Stepwise changes to a minibinder for a MerR family regulator

The target is a DNA-binding transcriptional regulator of the MerR family, from Actinomycetes.

Target sequence: MPYTPGEVAGKLGVSIDTLRYYERIGLLHGIERTTGGQRVFSDDDLGRIGLLRCLRDSGMPIARLRRFAELLHDGPDAAEQRVQLLAEHDREIDEKVARLRREQERVREKIAWYRAETARPKGSS

Starting binder: SSGYTPEDAREDALMFAKELMPEQIAVMAKLIDKFSDEQAEVLAESLFEVKEDNPGRKYSLEEAKAAMREKLKDDPEKQKIVDEAFEKLEAAQ

Co-folded model of the target and the binder:
Amino acid sequence: MPYTPGEVAGKLGVSIDTLRYYERIGLLHGIERTTGGQRVFSDDDLGRIGLLRCLRDSGMPIARLRRFAELLHDGPDAAEQRVQLLAEHDREIDEKVARLRREQERVREKIAWYRAETARPKGSS
Amino acid sequence: SSGYTPEDAREDALMFAKELMPEQIAVMAKLIDKFSDEQAEVLAESLFEVKEDNPGRKYSLEEAKAAMREKLKDDPEKQKIVDEAFEKLEAAQ
């Protein structure tokens, strides 16, 4: 079922300006148009946009995402390069997860401290 | 048309700058055609990166410059391009 830009934006939480930018810089290919020139997105387009959002939300810079899109266009001969690019991103995600876990432990320690502080008698009542 | 042109980059840079730095958009619009093609491309990309980090947040000129430089921390050539573009914006204030 085809989707308008507004429907895609609502479903995926991206702005219409972001979708236009993605198309203009080559991250989205083959977006169909009506006879009036309006963009029409397929279910496959939504899947691709969802993947782009996943990579962006996990921190992939636009420049690297454009390189990944170029490698997809190069077909099977660039498969190892695509894997290496995603593996680098995966490692960067691992580093972010490790950092967040350390911060989470610091927060948990503070929670325990305040709970112990709250449980102490404040004096005879 | 085919391909992403420097004029596309100028349009995108203005669109993203309007969102991030609305108080500077009049100056930005006046200067956008005076930026080199490379400056426009770097501005569009780095403004987009900053926009996506904190959607809806507004930035002062100095805050935007600092955020864009951070997005380009591994690319000193592009950082210099941002610095040169912002010198023009600061001078036109």

Every structure and every effect on binding described here comes from computer prediction, with nothing measured.

The first step is F48M/E49N/Y59F. In binder helix 3, F48 packs against target T18, Y21, Y22 and I62, while E49 forms a salt bridge with target R56 and touches target I62, hydrogen bonding to its backbone. Y59, in a loop, has no lasting contact. The variant is predicted to bind more tightly and becomes the incumbent. M48 trades target Y22 for R56, N49 hydrogen bonds to that arginine, and F59 stays uninvolved. Flexible methionine may let the helices settle better, since binder F16 now reaches target D17 and T18, but no replacement can be credited alone.

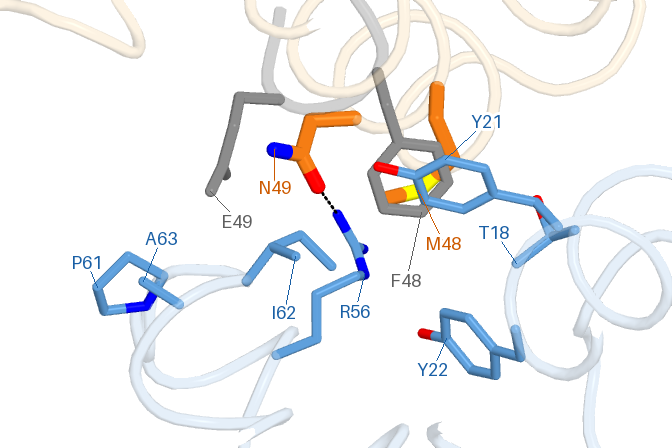
F48M/E49N near target T18, Y21, R56 and I62, with old side chains gray, new ones orange and target residues blue. These views use one predicted model apiece and draw its polar contacts as dashes; the text goes by what most predictions agree on, which may be fewer bonds.

Next comes E19N/M48H/A92L. Binder E19, in helix 1, sits near the like charge of target D17, M48 lies against target T18, Y21, R56 and I62, and A92 is off the interface. Predicted binding is much weaker. N19 gains a hydrogen bond to target D17, but H48 loses target R56 and I62 while picking up Y22. A polar imidazole probably suits this largely nonpolar patch poorly.

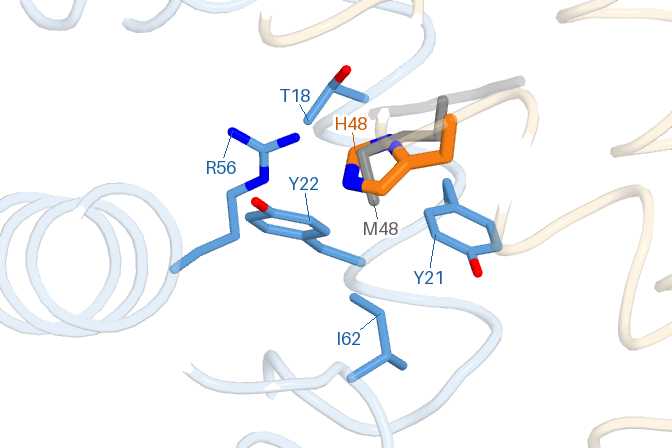
M48H among target T18, Y21, Y22, R56 and I62.

Y4L/D12P changes a loop tyrosine resting on target R24 and I25, and a helix 1 aspartate that touches target Y21 and pairs with R24. This design is predicted to bind far more weakly, with no reliable placement on the target. Proline is the natural suspect, as it removes the charge and breaks the helix's backbone hydrogen bonding.

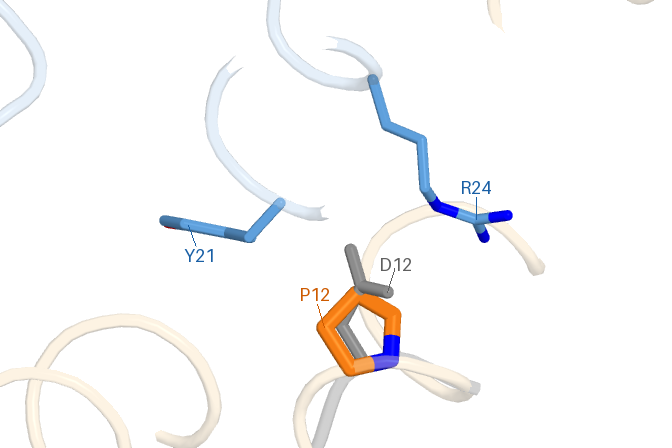
D12P overlaid on the earlier pose, beside target Y21 and R24.

In E19D/K51A/E52P, binder E19 again starts near target D17. In helix 3, K51 hydrogen bonds to target S15, and E52 to both S15 and T18. Predicted binding drops sharply, and the complex becomes too uncertain to read. Alanine and proline cannot supply those side-chain hydrogen bonds, proline probably distorts the helix, and D19 keeps the negative charge.

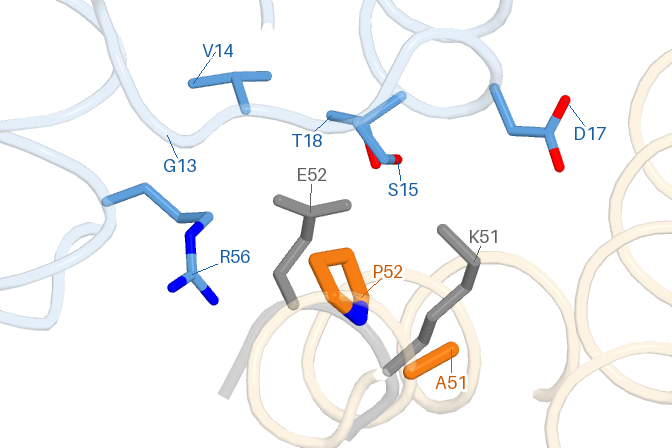
E52P/K51A superimposed on the earlier pose, near target S15 and T18.

E19D/E45F/E52F alters the same glutamates at 19 and 52, along with helix 3's E45, which lies against target I62 and hydrogen bonds to its backbone. The result is far weaker predicted binding and no settled arrangement. Phenylalanine cannot accept those hydrogen bonds, so the rings may leave polar target groups without partners.

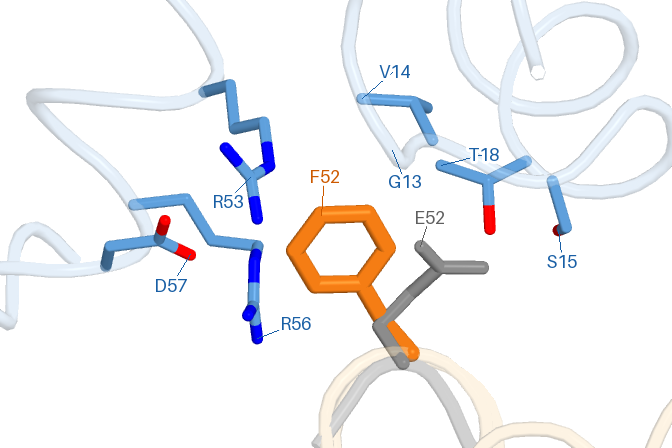
E52F set on the earlier pose, with target S15, T18 and R56.

The next step is Y4E/A44W/D53E. Binder Y4 contacts target R24 and I25, A44 in helix 3 just grazes target Y21, and D53 pairs with target R56 while lying near the like-charged target D57. The variant is predicted to bind much more weakly, and its position is unresolved. Tryptophan may be too large for the space at 44, though a charge beside target I25 could also contribute.

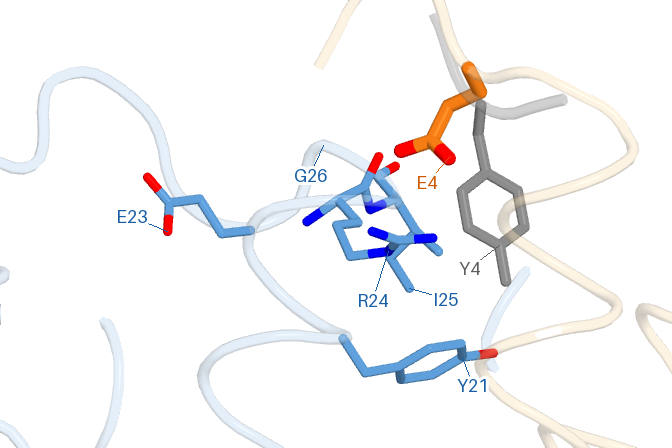
Y4E mapped onto the earlier pose, near target R24 and I25.

D8H/E19N edits helix 1, where D8 meets target R24 through packing, a backbone hydrogen bond and a salt bridge, and E19 faces target D17. Predicted binding is stronger, making this the incumbent. H8 gives up the salt bridge but keeps the other contacts, and N19 hydrogen bonds to target D17. Relief of charge repulsion is a plausible reason, although H8 may share the credit. It also suggests that E19N was not the problem when combined with M48H.

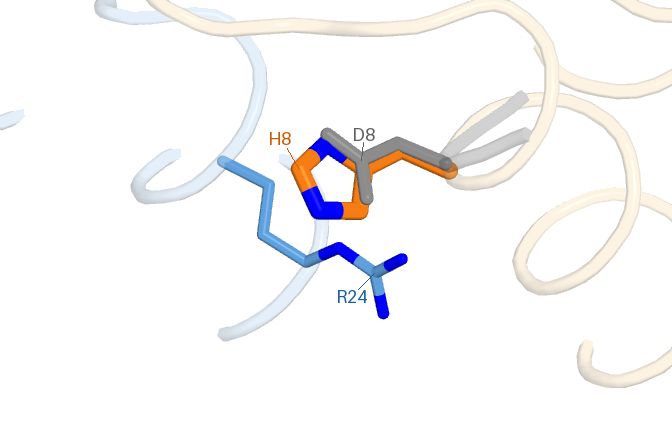
D8H next to target R24.

Y4H/N19V replaces the tyrosine on target R24 and I25 and the asparagine bonded to target D17. Predicted binding is essentially unchanged, and the incumbent stays. Neither new side chain holds a steady contact, so both old contacts look dispensable here. Perhaps position 19 mainly needs to be free of negative charge.

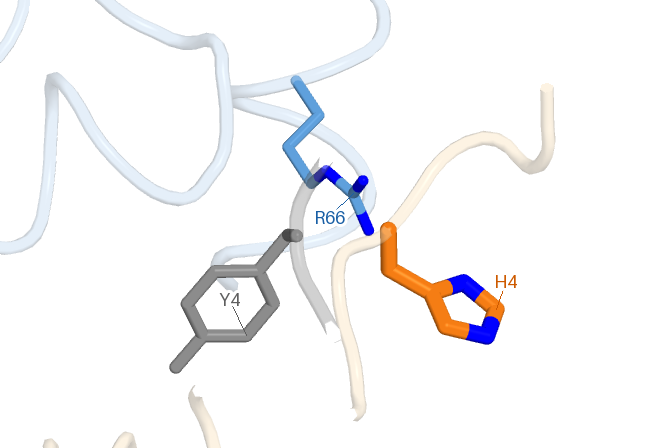
Y4H with target R66, the old binder superimposed on the new pose.

With E11Q/M48I/N49G, the affected contacts are helix 1's salt bridge from E11 to target R24, M48's packing on target T18, Y21, R56 and I62, and N49's hydrogen bond to that R56. The design is predicted to bind far more weakly and has no dependable pose. Glutamine lacks the charge, isoleucine is shorter and branched near the backbone, and glycine tends to loosen helices. Any of these could be responsible.

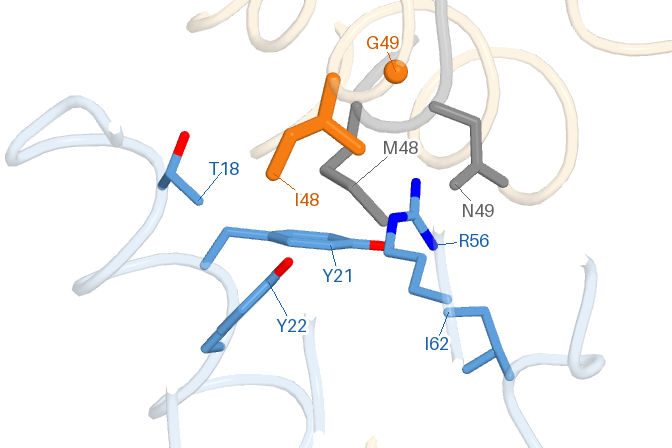
M48I/N49G near target T18, Y21, R56 and I62.

Y4E/E11D/E45I targets binder residues that touch, in order, target R24 and I25, target R24, and target I62. Much weaker binding is predicted, with no trustworthy contacts to inspect. Aspartate may be too short to reach the arginine, and isoleucine has no polar group to offer the backbone of target I62.

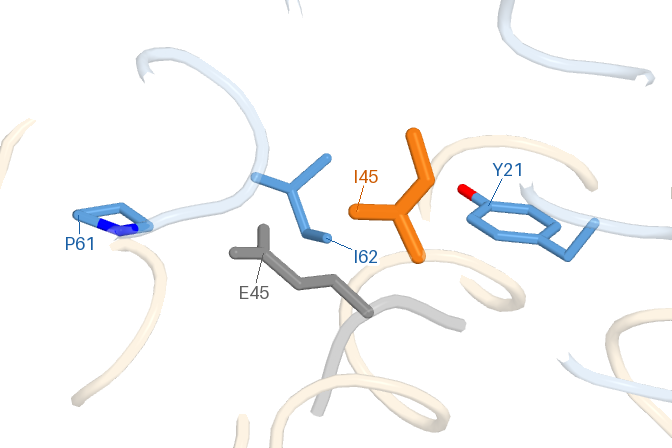
E45I beside target Y21, P61 and I62.

Then comes E11W/M15I/E52K. Binder E11 pairs with target R24, M15 in helix 1 rests on target D17, and E52 hydrogen bonds to target S15 and T18 while lying against R56. Predicted binding falls steeply, leaving the placement uncertain. Removing acids and adding a lysine probably works against this arginine-rich surface.

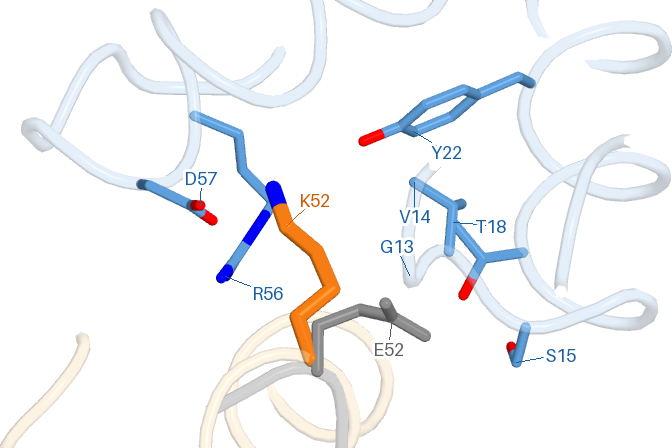
E52K overlaid on the earlier pose, near target S15, T18 and R56.

E11A/F16A trims the partner of target R24 and a helix 1 ring that covers target D17, T18 and Y21. The variant is predicted to bind much more weakly, and no clear complex emerges. Alanine can neither form the salt bridge nor fill the ring's space, though the two losses cannot be separated.

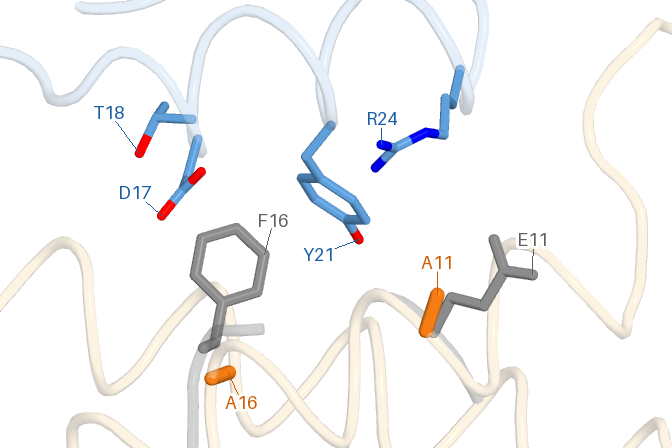
F16A/E11A facing target D17, T18, Y21 and R24.

F16Y/E52Y changes that same ring and the glutamate bonded to target S15 and T18. Predicted binding is far weaker, again without a believable pose. The added hydroxyl at 16 may be hard to bury, and a bulky ring at 52 probably cannot reproduce the carboxylate's hydrogen bonds.

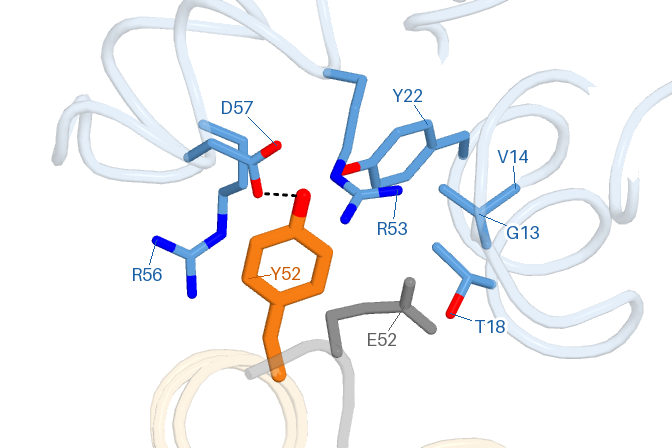
E52Y placed on the earlier pose, near target V14, T18 and R56.

V50A/K51V/S60T involves little direct contact: binder V50 in helix 3 and S60 in a loop have no regular target partner, and K51 now only brushes target S15. This design is predicted to bind more tightly and takes over as the incumbent. A50 and T60 remain uninvolved, and V51 still only skims the serine. Binder E52 gains packing on target V14, while binder N19 loses its hydrogen bond. The contacts do not really explain the gain.

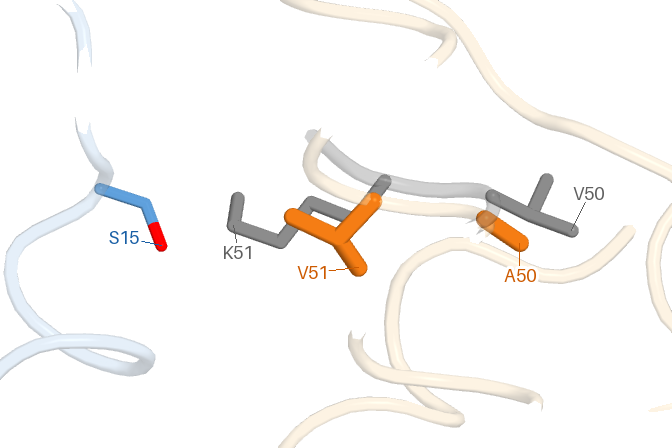
K51V/V50A near target S15.

M15E/M48F/N49E restores the starting residues at 48 and 49 and adds an acid at 15. In the incumbent, M15 touches target D17, M48 packs on target T18, Y21 and R56, and N49 hydrogen bonds to that R56. Predicted binding is much weaker, and the binder shifts. E15 pairs with target R20 but sits near the like-charged D17. F48 returns to target Y22 and I62, E49 also meets I62, and binder F16 loses target D17 and T18. Both charge repulsion and undoing the earlier fit may contribute.

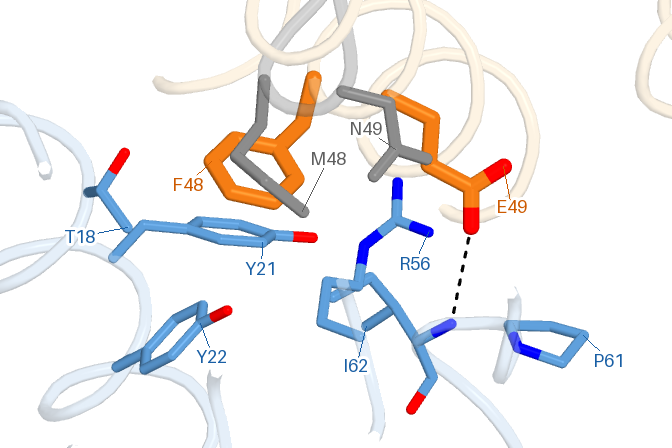
M48F/N49E with target T18, Y21, Y22, R56 and I62.

In E11D/A44H/K73D, binder E11 starts paired with target R24, A44 lightly touches target Y21, and K73, in a loop, lies near the like charge of target R99. The variant is predicted to bind far more weakly. D11 and D73 find no steady partner, while H44 hydrogen bonds to target Y21 and packs on it and I62. The pose moves, and binder F16 again leaves target D17 and T18. The larger residue at 44 may push the binder aside, and the shorter acid at 11 seems unable to hold its salt bridge.

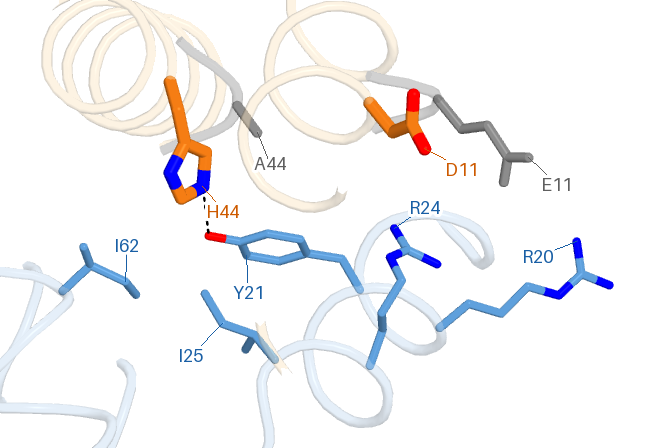
A44H/E11D near target Y21, R24 and I62.

The best design overall carries D8H/E19N/F48M/E49N/V50A/K51V/Y59F/S60T. It is predicted to bind much more tightly than the start, with a confidently modelled interface.

Final binder: SSGYTPEHAREDALMFAKNLMPEQIAVMAKLIDKFSDEQAEVLAESLMNAVEDNPGRKFTLEEAKAAMREKLKDDPEKQKIVDEAFEKLEAAQ

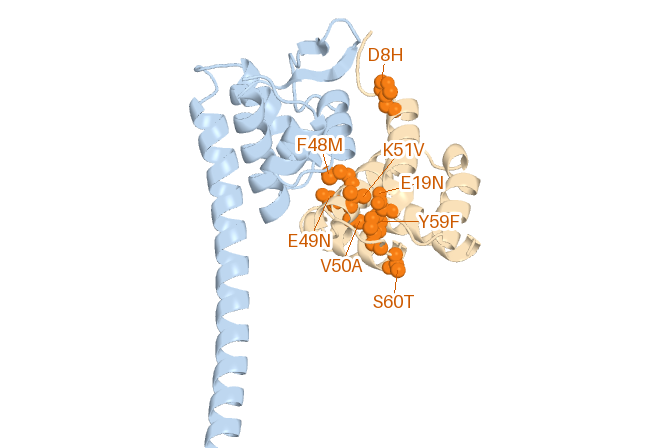
The final complex, with the target pale blue, the binder pale orange and side chains that differ from the start as orange spheres.

The predictions favor a binder that covers target T18 and Y21 with nonpolar side chains from helices 1 and 3, here F16 and a flexible M48, with M15 alongside on target D17. Around that center they favor well-placed acids: binder E11 and D12 for target R24, E45 for the backbone of target I62, E52 for target S15 and T18, and D53 for target R56, which also takes a hydrogen bond from binder N49. Glutamate's length appears useful at 11. Binder Y4 and H8 lie against target R24, but the tyrosine seems replaceable, at least by histidine.

The predictions argue against acids at binder 15 or 19 near target D17, bulk at 44, histidine or isoleucine at 48, proline in the contacting helices, and giving up F16 or the glutamates at 11, 45 and 52. Since every step combines replacements, each of these preferences is an inference from groups of changes.